Stepwise mutation of a minibinder against a plasmid stabilization protein

The target was a plasmid stabilization protein from Pseudomonadota, and the sequence shown may be one domain of it.

Target sequence: MTRIELAPAFVEDFDRILDHLARHEVENPGQRLGEIIAAVEILEQNPLIGRPVANSKRELVIGRRSHGYVALYRYVHEIDTVFVLAIRSRREAGYSERDSAG

Starting minibinder sequence: SELEEKIEFMRRLRRRFMAALKRIRKRNGDDGEDIEEVEEAIQKMMKLLEKQVEQEREEEEEKEEQ

Modelled complex:
């Protein structure tokens, strides 16, 4: 099984998403969170499933286009490890390459 | 220790996640499949993070034994 390493930024992103869902009447919060978890679990099975993007990173699209997320990750073959780096709503990810690149 | 700091961070996260669940439950009601799905997702995220800490612990033990 491929190893999963969750970066601090991803954990902060998940916390932010959960906090947003908790503070607003977002439709189907359980389904949305479940899709995020399922995506992380899919990376254990198929680390190359996401589309390649810059700097040896990959993106995995999660859920429906209007209400989904995009997970940013990197697979390091030498140690068979996926580093899950960030997650954004698709609206933010599709239209924002801003501060997440740091 | 660095490992103890990570364990404490994990405990803090658990509290934050449970507080968020409580707020969702309060807004959407106690009953419903969606609330169970929220709780399950939180538990799975915590399990992934706990596994990561455990792997780091095992790696540190191996280094100290060598």
């Amino acid at each position: 099984m491929t190893r999963i390493e969750l970066a601090p930024a991803f954990v902060e992103d998940f916390d932010r998403i959960l906090d947003h869902l908790a503070r607003h009447e977002v439709e189907n919060p359980g389904q949305r969170l479940g899709e995020i978890i399922a995506a992380v679990e899919i990376l254990e099975q198929n680390p190359l499933i996401g589309r390649p993007v810059a700097n040896s990173k990959r993106e995995l699209v999660i859920g429906r286009r209007s209400h989904g997320y995009v997970a940013l990750y990197r697979y390091v073959h030498e140690i068979d490890t996926v580093f899950v780096l960030a997650i954004r709503s698709r609206r933010e990810a599709g239209y924002s390459e801003r501060d997440s690149a740091g | 220790s660095e490992l103890e700091e990570k364990i404490e961070f994990m405990r803090r996260l658990r509290r934050r996640f449970m507080a968020a669940l409580k707020r969702i439950r309060k807004r959407n009601g106690d009953d419903g499949e969606d609330i169970e799905e929220v709780e399950e997702a939180i538990q799975k995220m915590m399990k992934l993070l706990e596994k990561q800490v455990e792997q780091e612990r095992e790696e540190e033990e191996e280094k100290e034994e060598q």

No laboratory measurements were used; the structures and the effects on binding described here are all computational predictions.

The first step took the starting design as the parent and introduced p.Phe17Val. Phe17 sat on the binder's first helix, where its ring packed against Phe14, Asp15 and Leu18 of the target. The mutation kept a hydrophobic side chain but removed the ring and much of the bulk. It was predicted to strongly destabilize the complex, and the parent was retained. With Val17 the binder was no longer placed with confidence on the target, so no new contacts could be read. The likely reason is that valine was too small to replace the broad hydrophobic surface of phenylalanine.

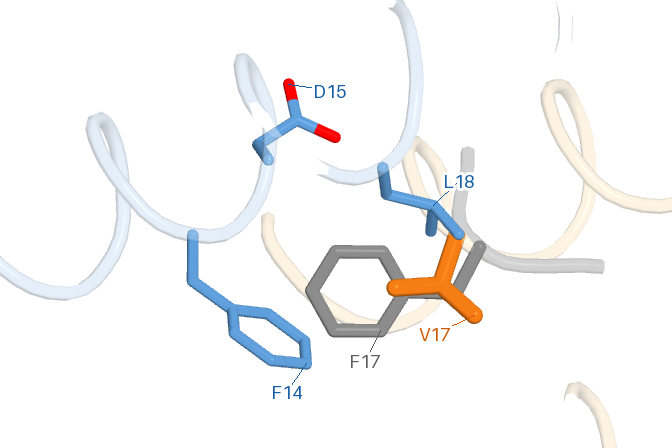
Close-up of p.Phe17Val with target residues Phe14, Asp15 and Leu18; the old side chain is gray, the new one orange and the target's residues blue. In every panel, a dashed line is a polar contact in that particular model; the discussion ignores those that don't recur across predictions.

The second step tested p.Leu48Trp on the binder's second helix. In the parent, Leu48 packed against Val40 of the target. The mutation exchanged a medium-sized aliphatic side chain for a large aromatic one. It was predicted to stabilize the complex, so Trp48 was carried forward and the design bearing it became the new parent. Trp48 reached Leu6, Ile37 and Glu41 of the target as well as Val40. Elsewhere, binder Asp34 gained contacts with target Gly30 and Gln31, and binder Lys44 gained one with Glu41, while the salt bridge between binder Lys51 and target Glu44 was lost, as was the contact of binder Met45 with Ile37. The larger hydrophobic surface of tryptophan probably accounted for much of the predicted gain.

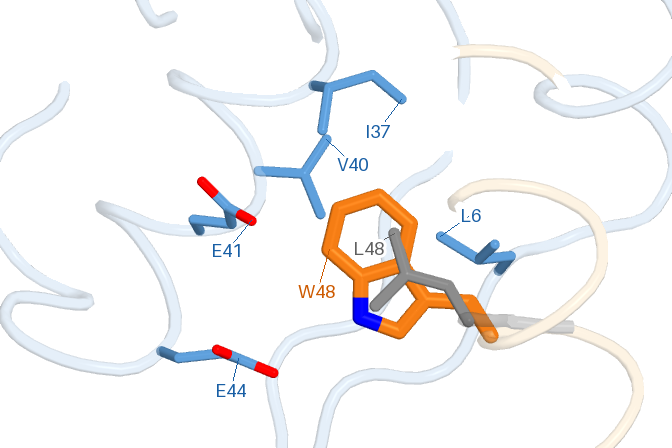
Close-up of p.Leu48Trp with target residues Leu6, Ile37, Val40, Glu41 and Glu44.

The third step was p.Gln55Met, further along the second helix. Gln55 made only a slight contact with Arg3 of the target in the parent. Methionine is of similar length but lacks the polar amide. The mutation was predicted to leave the stability of the complex about the same, and Gln55 was kept. Met55 packed somewhat more fully against Arg3, but this brought no clear predicted benefit, perhaps because a hydrophobic side chain has little to offer a charged one.

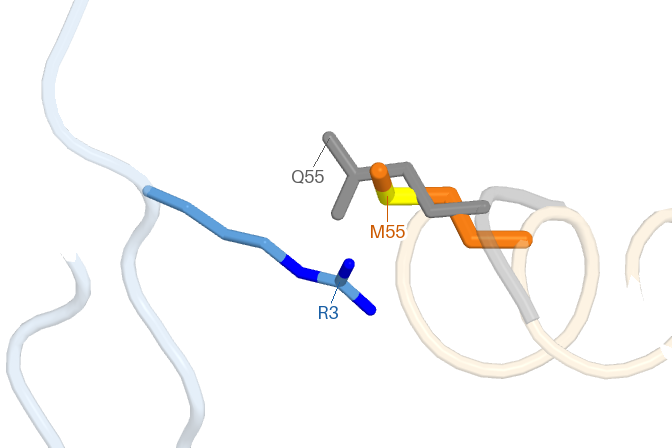
Close-up of p.Gln55Met with target residue Arg3.

Next came p.Arg16Gln on the first helix. Arg16 packed against Asp15 of the target and formed a salt bridge with it. Glutamine is polar but carries no charge. The mutation was predicted to strongly destabilize the complex, and the parent stood. The binder again lost its confident placement, leaving no dependable contacts for Gln16. The loss of the positive charge facing Asp15 is the probable cause.

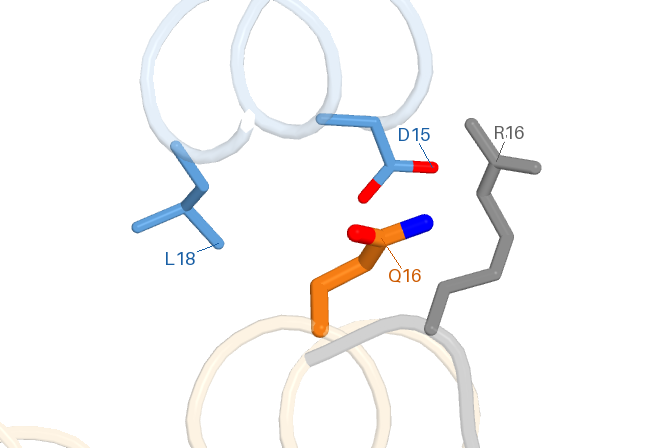
Close-up of p.Arg16Gln with target residues Asp15 and Leu18.

The fifth step, p.Gln52Glu, placed a negative charge on the second helix. Gln52 packed against Glu5 of the target, and its side chain hydrogen-bonded to the backbone of Leu6. The predicted effect was neutral, and the parent was unchanged. Glu52 preserved both interactions. Around it, binder Phe9 gained contact with target Pro8, and binder Met45 with Leu6 and Val11. The retained contacts may have offset any cost of setting one glutamate beside another.

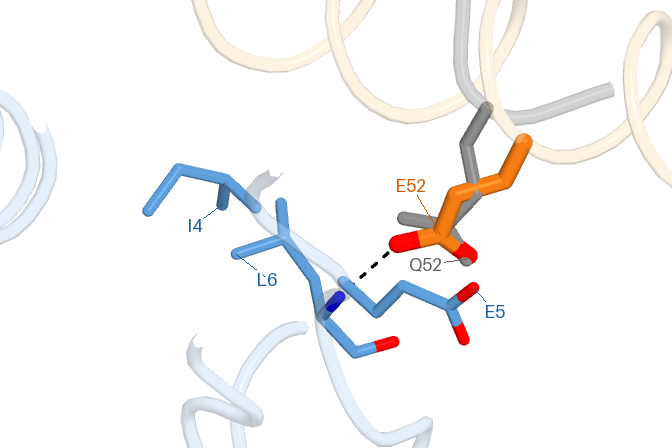
Close-up of p.Gln52Glu with target residues Ile4, Glu5 and Leu6.

In the sixth step the mutation was p.Arg23Lys, on the first helix. Binder Arg23 packed against Ala22 and Arg23 of the target, which brought two positive charges close together. Lysine keeps the charge on a differently shaped side chain. The complex was predicted to be neither stabilized nor destabilized to any clear extent, and binder Arg23 remained. Lys23 still packed against target Ala22 but no longer touched target Arg23. Easing that repulsion earned no visible predicted gain, perhaps because some packing was lost with it.

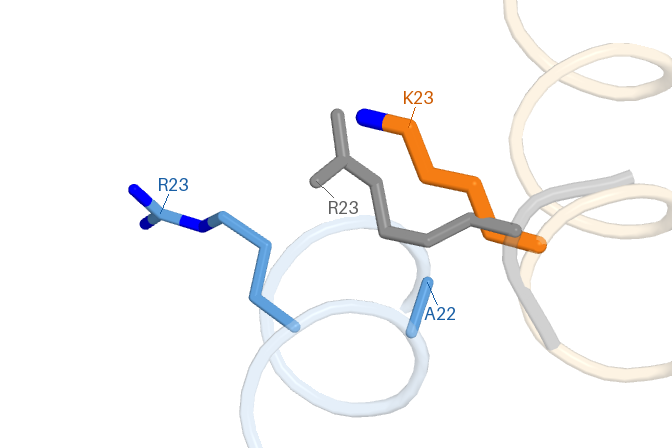
Close-up of p.Arg23Lys with target residues Ala22 and Arg23.

The seventh step was p.Val38Ala, on the second helix. Val38 packed against Pro29, Gly30 and Leu33 of the target, and alanine offered a smaller hydrophobic side chain in its place. Stability was predicted to stay about the same, and Val38 was kept. Ala38 retained only slight contacts with Gly30 and Leu33. Binder Met45 regained contact with Ile37, and Trp48 formed a hydrogen bond with target Glu44 but lost its contact with Leu6. These shifts may have compensated for the thinner packing, though the contacts do not prove it.

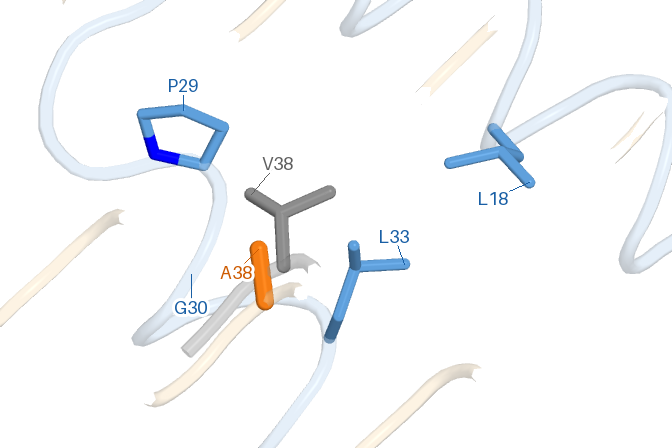
Close-up of p.Val38Ala with target residues Leu18, Pro29, Gly30 and Leu33.

The eighth step returned to the first helix with p.Leu13Met. Leu13 packed against Val11 of the target. Methionine is also hydrophobic, but longer and more flexible. The mutation was predicted to stabilize the complex, and Met13 joined Trp48 in the new parent. Met13 still packed against Val11, so its own listed contact was unchanged. Nearby, binder Phe9 gained contacts with target Pro8 and Glu12, and binder Met45 gained one with Leu6, while binder Asp34 and Val38 lost contact with Gly30. A better fit of the flexible side chain is possible, but the contacts do not settle the reason.

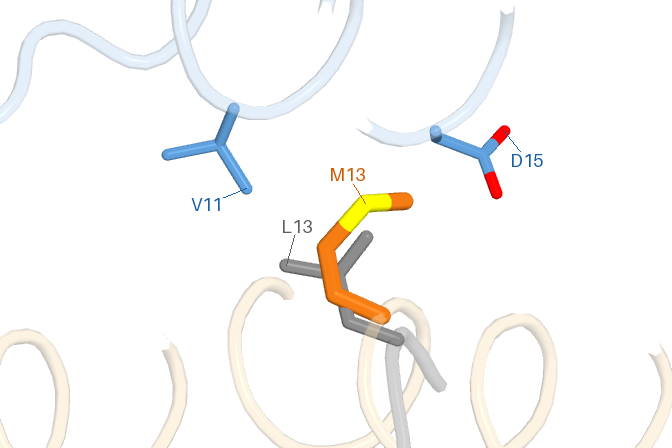
Close-up of p.Leu13Met with target residues Val11 and Asp15.

The ninth step repeated p.Val38Ala, now in the parent carrying both Met13 and Trp48. Here Val38 packed against Pro29 and Leu33 of the target. Once more the predicted change was negligible, and Val38 stayed. Ala38 lay only lightly against Gly30 and Leu33. Binder Asp34 gained contact with Gly30, but binder Glu37 lost its hydrogen bond to the backbone of Gln31, and Met45 lost contact with Leu6 and Val11. The same neutral result in two parents suggests that the full bulk of valine was not essential here.

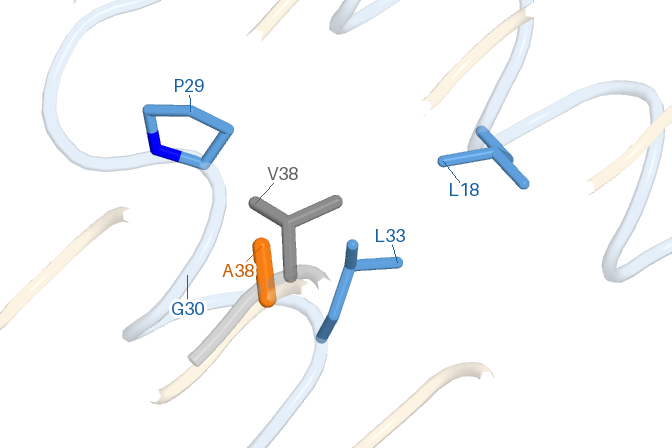
Close-up of p.Val38Ala, in the parent carrying Met13 and Trp48, with target residues Leu18, Pro29, Gly30 and Leu33.

The tenth step tried p.Gln52His on the second helix. Gln52 packed against Glu5 and Leu6 of the target and hydrogen-bonded to the backbone of Leu6. Histidine replaced its flexible amide side chain with a polar ring. This mutation was predicted to destabilize the complex, and the parent was kept. His52 formed a hydrogen bond with Glu5, but the contacts with Leu6 were gone. Whether that loss caused the predicted decline could not be decided from the contacts alone.

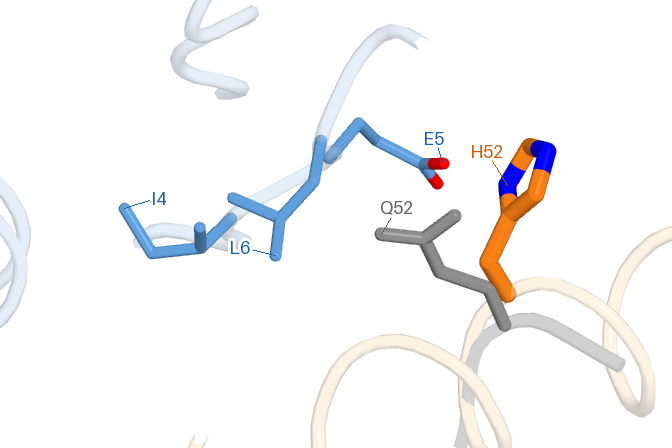
Close-up of p.Gln52His with target residues Ile4, Glu5 and Leu6.

The eleventh step was p.Arg16Met. Arg16 still packed against target Asp15 and held its salt bridge there. Methionine keeps a long side chain but gives up the charge. The mutation was predicted to strongly destabilize the complex, and Arg16 was retained. No trustworthy placement of the binder emerged, so contacts for Met16 could not be described. Length without positive charge was apparently not enough opposite Asp15.

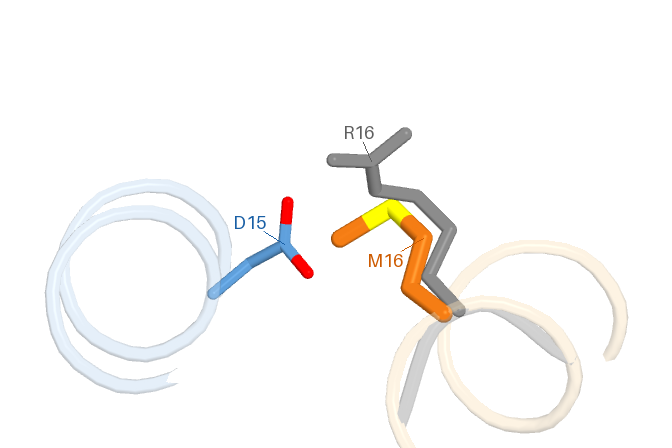
Close-up of p.Arg16Met, with the variant laid onto the earlier design's pose, and target residue Asp15.

The twelfth step introduced p.Ala20Ser on the first helix, where Ala20 packed against Leu18 of the target. Serine is only slightly larger than alanine but adds a hydroxyl group. Little change in stability was predicted, and the parent was left as it was. Ser20 still packed against Leu18, and binder Gln55 gained packing against Arg3. The similar size of the two side chains probably explains why the substitution was tolerated.

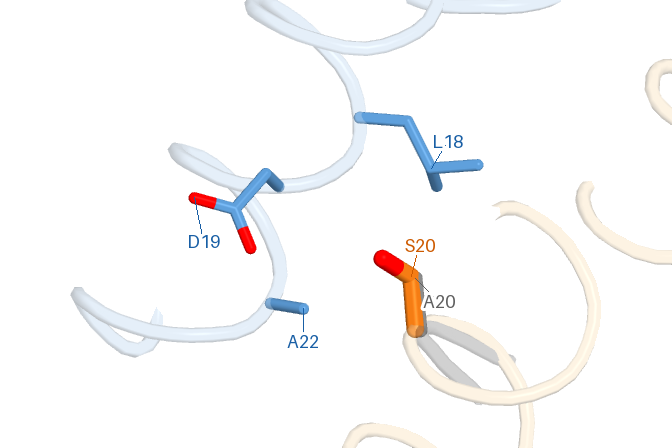
Close-up of p.Ala20Ser with target residues Leu18, Asp19 and Ala22.

The thirteenth step was p.Leu49Ile, on the second helix. Leu49 packed against Val11 of the target, and isoleucine offered the same hydrophobic bulk in a different branching pattern. The predicted effect was neutral, so Leu49 remained. Ile49 kept the contact with Val11, although binder Met45 lost its contacts with Leu6 and Val11. Preserved size and hydrophobicity are the likely reason that stability held.

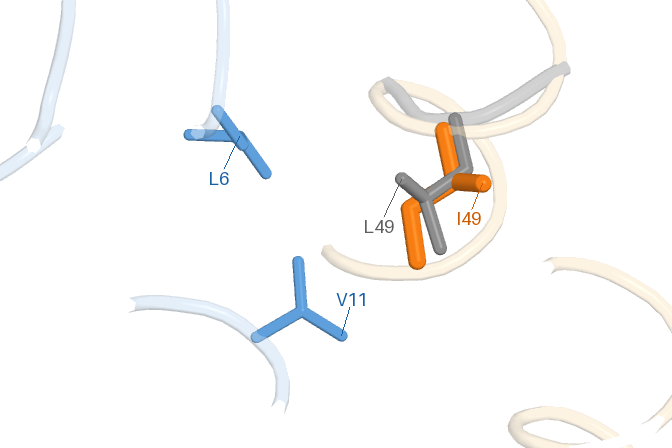
Close-up of p.Leu49Ile with target residues Leu6 and Val11.

In the fourteenth step, p.Gln55Arg brought a positive charge to the second helix. Gln55 hydrogen-bonded to Arg3 of the target. The mutation was predicted neither to stabilize nor to destabilize the complex appreciably, and it was not carried forward. Arg55 formed a salt bridge with target Glu5, hydrogen-bonded to the backbone of Ile4 and packed against Arg3. It also sat close to the positive charge of Arg3, and that repulsion may have cancelled the benefit of the new attractions.

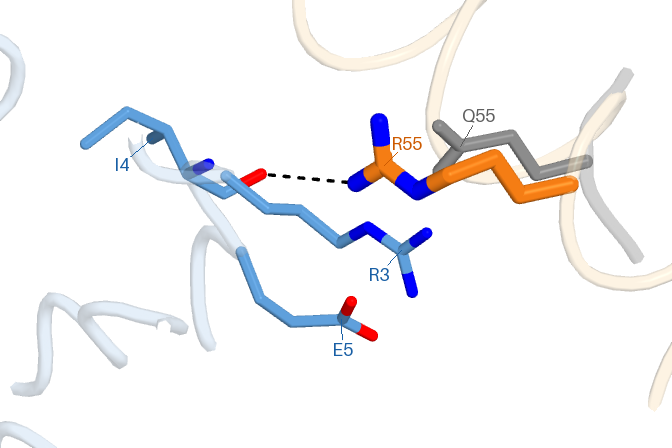
Close-up of p.Gln55Arg with target residues Arg3, Ile4 and Glu5.

The fifteenth step was p.Gln52Ser. Gln52 packed against Glu5 and Leu6 of the target and hydrogen-bonded to the backbone of Leu6; serine is polar but much smaller. Stability was predicted to be about the same, and Gln52 was kept. Ser52 hydrogen-bonded to Glu5 and lost its contacts with Leu6, just as His52 had. Binder Asp34 gained contact with Gly30, and Gln55 packed against Arg3. Since serine was tolerated despite the same loss, the missing Leu6 contacts alone do not explain the poorer prediction for histidine.

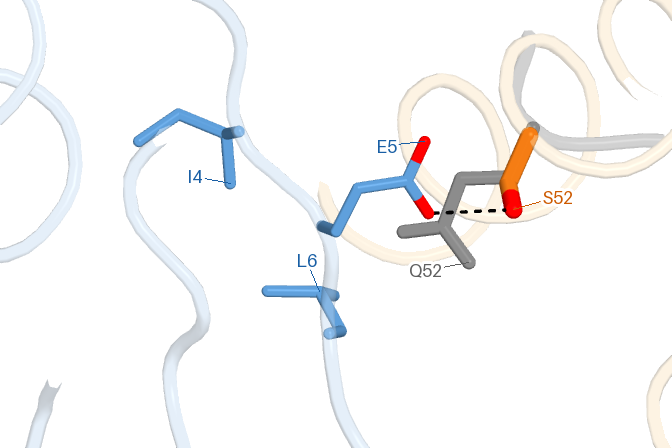
Close-up of p.Gln52Ser with target residues Ile4, Glu5 and Leu6.

The sixteenth step revisited the first helix with p.Phe17Tyr. Phe17 packed against Phe14, Asp15 and Leu18 of the target. Tyrosine retains the aromatic ring and adds a hydroxyl group. The change in stability was predicted to be minimal, and Phe17 stayed in the parent. Tyr17 kept all three packing contacts and added a hydrogen bond to the backbone of Val11. The preserved ring probably explains the tolerance, in contrast to valine at this position, while the extra hydrogen bond brought no clear predicted gain.

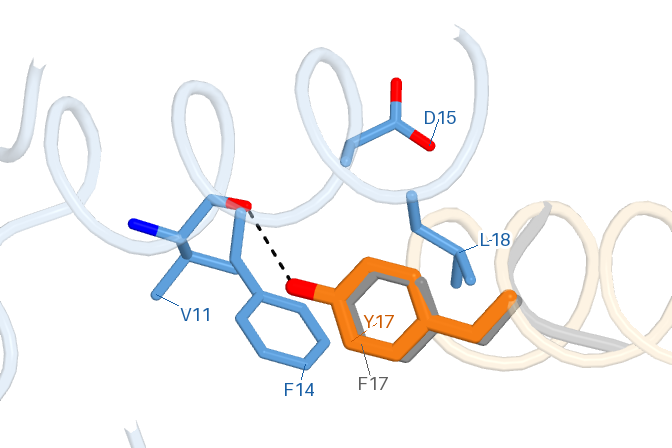
Close-up of p.Phe17Tyr with target residues Val11, Phe14, Asp15 and Leu18.

The seventeenth step was p.Arg16Thr. Arg16 packed against Asp15 of the target and formed a salt bridge with it, whereas threonine is short and uncharged. The mutation was predicted to strongly destabilize the complex, and the parent was retained. Thr16 still touched Asp15, but the salt bridge was gone. Contacts between binder Phe9 and target Glu12, and between binder Arg23 and target Ala22, also disappeared, as did the hydrogen bond from binder Asp34 to the backbone of Gly30. The lost charge is again the most plausible reason, since packing against Asp15 remained.

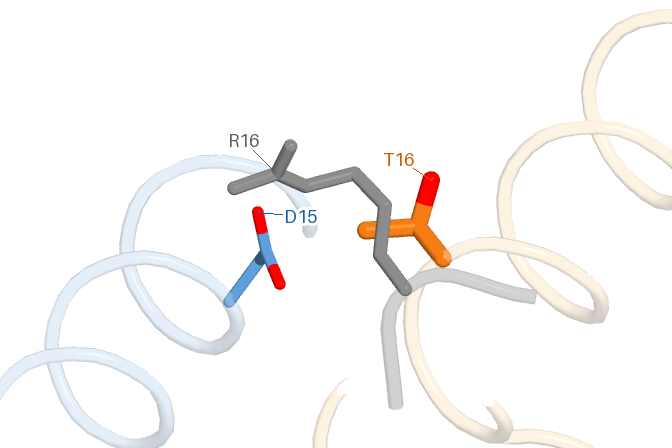
Close-up of p.Arg16Thr with target residue Asp15.

The eighteenth step, p.Glu59Tyr, lay toward the end of the second helix. Glu59 made only a marginal contact with Arg3 of the target. Tyrosine exchanged its negative charge for an aromatic ring. The complex was predicted to be about as stable as before, and Glu59 was kept. Tyr59 made no lasting contact with the target. So little was at stake at this position in the parent that a neutral result is unsurprising.

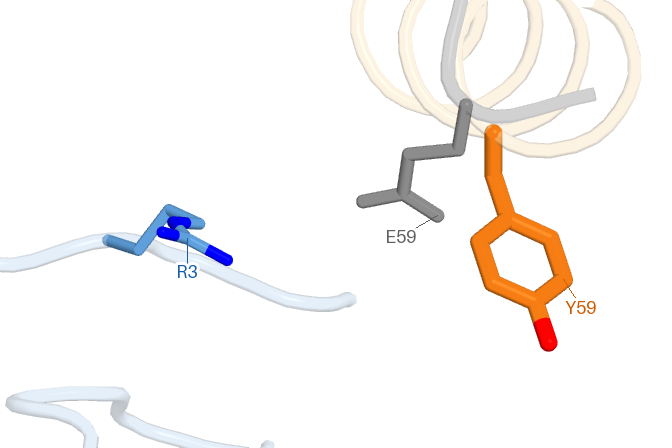
Close-up of p.Glu59Tyr with target residue Arg3.

The nineteenth step was p.Lys44Asn, on the second helix. Lys44 packed against Ile37 and Glu41 of the target and formed a salt bridge with Glu41. Asparagine is shorter and uncharged. The mutation was predicted to have no clear effect on stability, and Lys44 remained. Asn44 still packed against Ile37 but lost both interactions with Glu41. This salt bridge therefore appeared to contribute little, although the contacts do not show why it was dispensable.

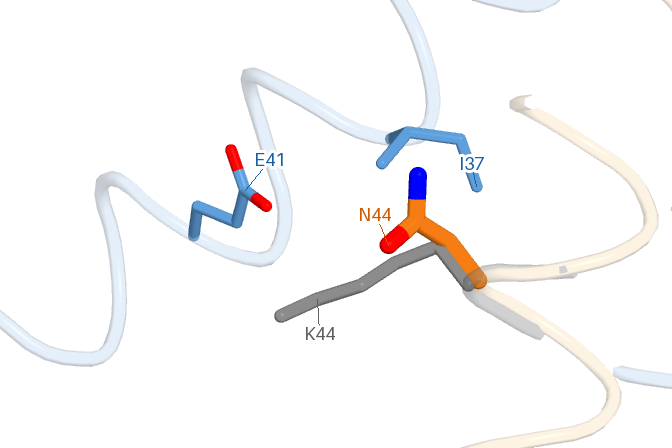
Close-up of p.Lys44Asn with target residues Ile37 and Glu41.

The best design overall was the parent carrying p.Leu13Met + p.Leu48Trp, which was predicted to be far more stable in complex with the target than the starting design.

Final minibinder sequence: SELEEKIEFMRRMRRRFMAALKRIRKRNGDDGEDIEEVEEAIQKMMKWLEKQVEQEREEEEEKEEQ

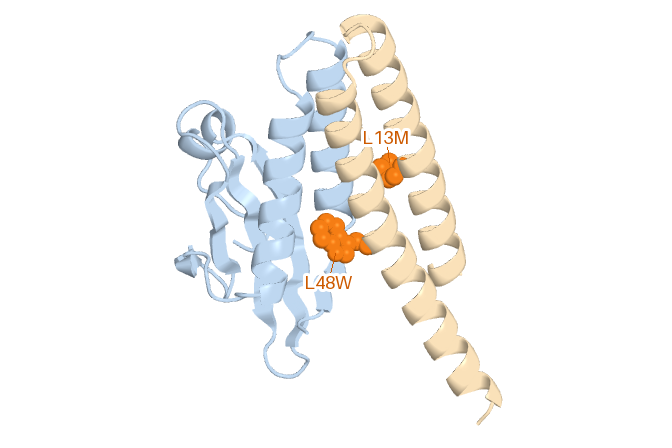
The whole final complex, with the target pale blue, the binder pale orange and the side chains that differ from the start shown as orange spheres.

Taken together, the predictions favored a binder that combined hydrophobic packing with a well-placed positive charge. The clearest requirement was at binder position 16, facing target Asp15. Arginine was favored there, and glutamine, methionine and threonine were all predicted to be strongly destabilizing. Their shared defect was the missing positive charge, so uncharged replacements are best avoided. Lysine was not tested, and whether it could serve equally well remains open.

Binder position 17 favored an aromatic side chain against target Phe14, Asp15 and Leu18. Phenylalanine and tyrosine were predicted to be about equivalent, whereas valine was strongly disfavored. At position 48, tryptophan was favored over leucine, plausibly because it covered more of the surface formed by Leu6, Ile37, Val40 and Glu41. At position 13, methionine was favored over leucine against Val11, but the reason is less certain because the direct contact did not change.

Other positions were more permissive. Small side chains were tolerated at positions 20 and 38, and leucine and isoleucine performed alike at position 49. Lysine could replace arginine at position 23, and asparagine could replace lysine at position 44. Position 52 accepted glutamine, glutamate or serine, but histidine is better avoided there, even though the contacts do not explain why. Changes at positions 55 and 59, near target Arg3, brought no clear predicted benefit, even when they added contacts. A new contact or salt bridge was therefore not a reliable sign of a more stable complex.

Several other binder residues also touched the target in the final model, including Phe9, Arg27, Asp34 and Met45. They were never mutated, so their individual importance remains unknown.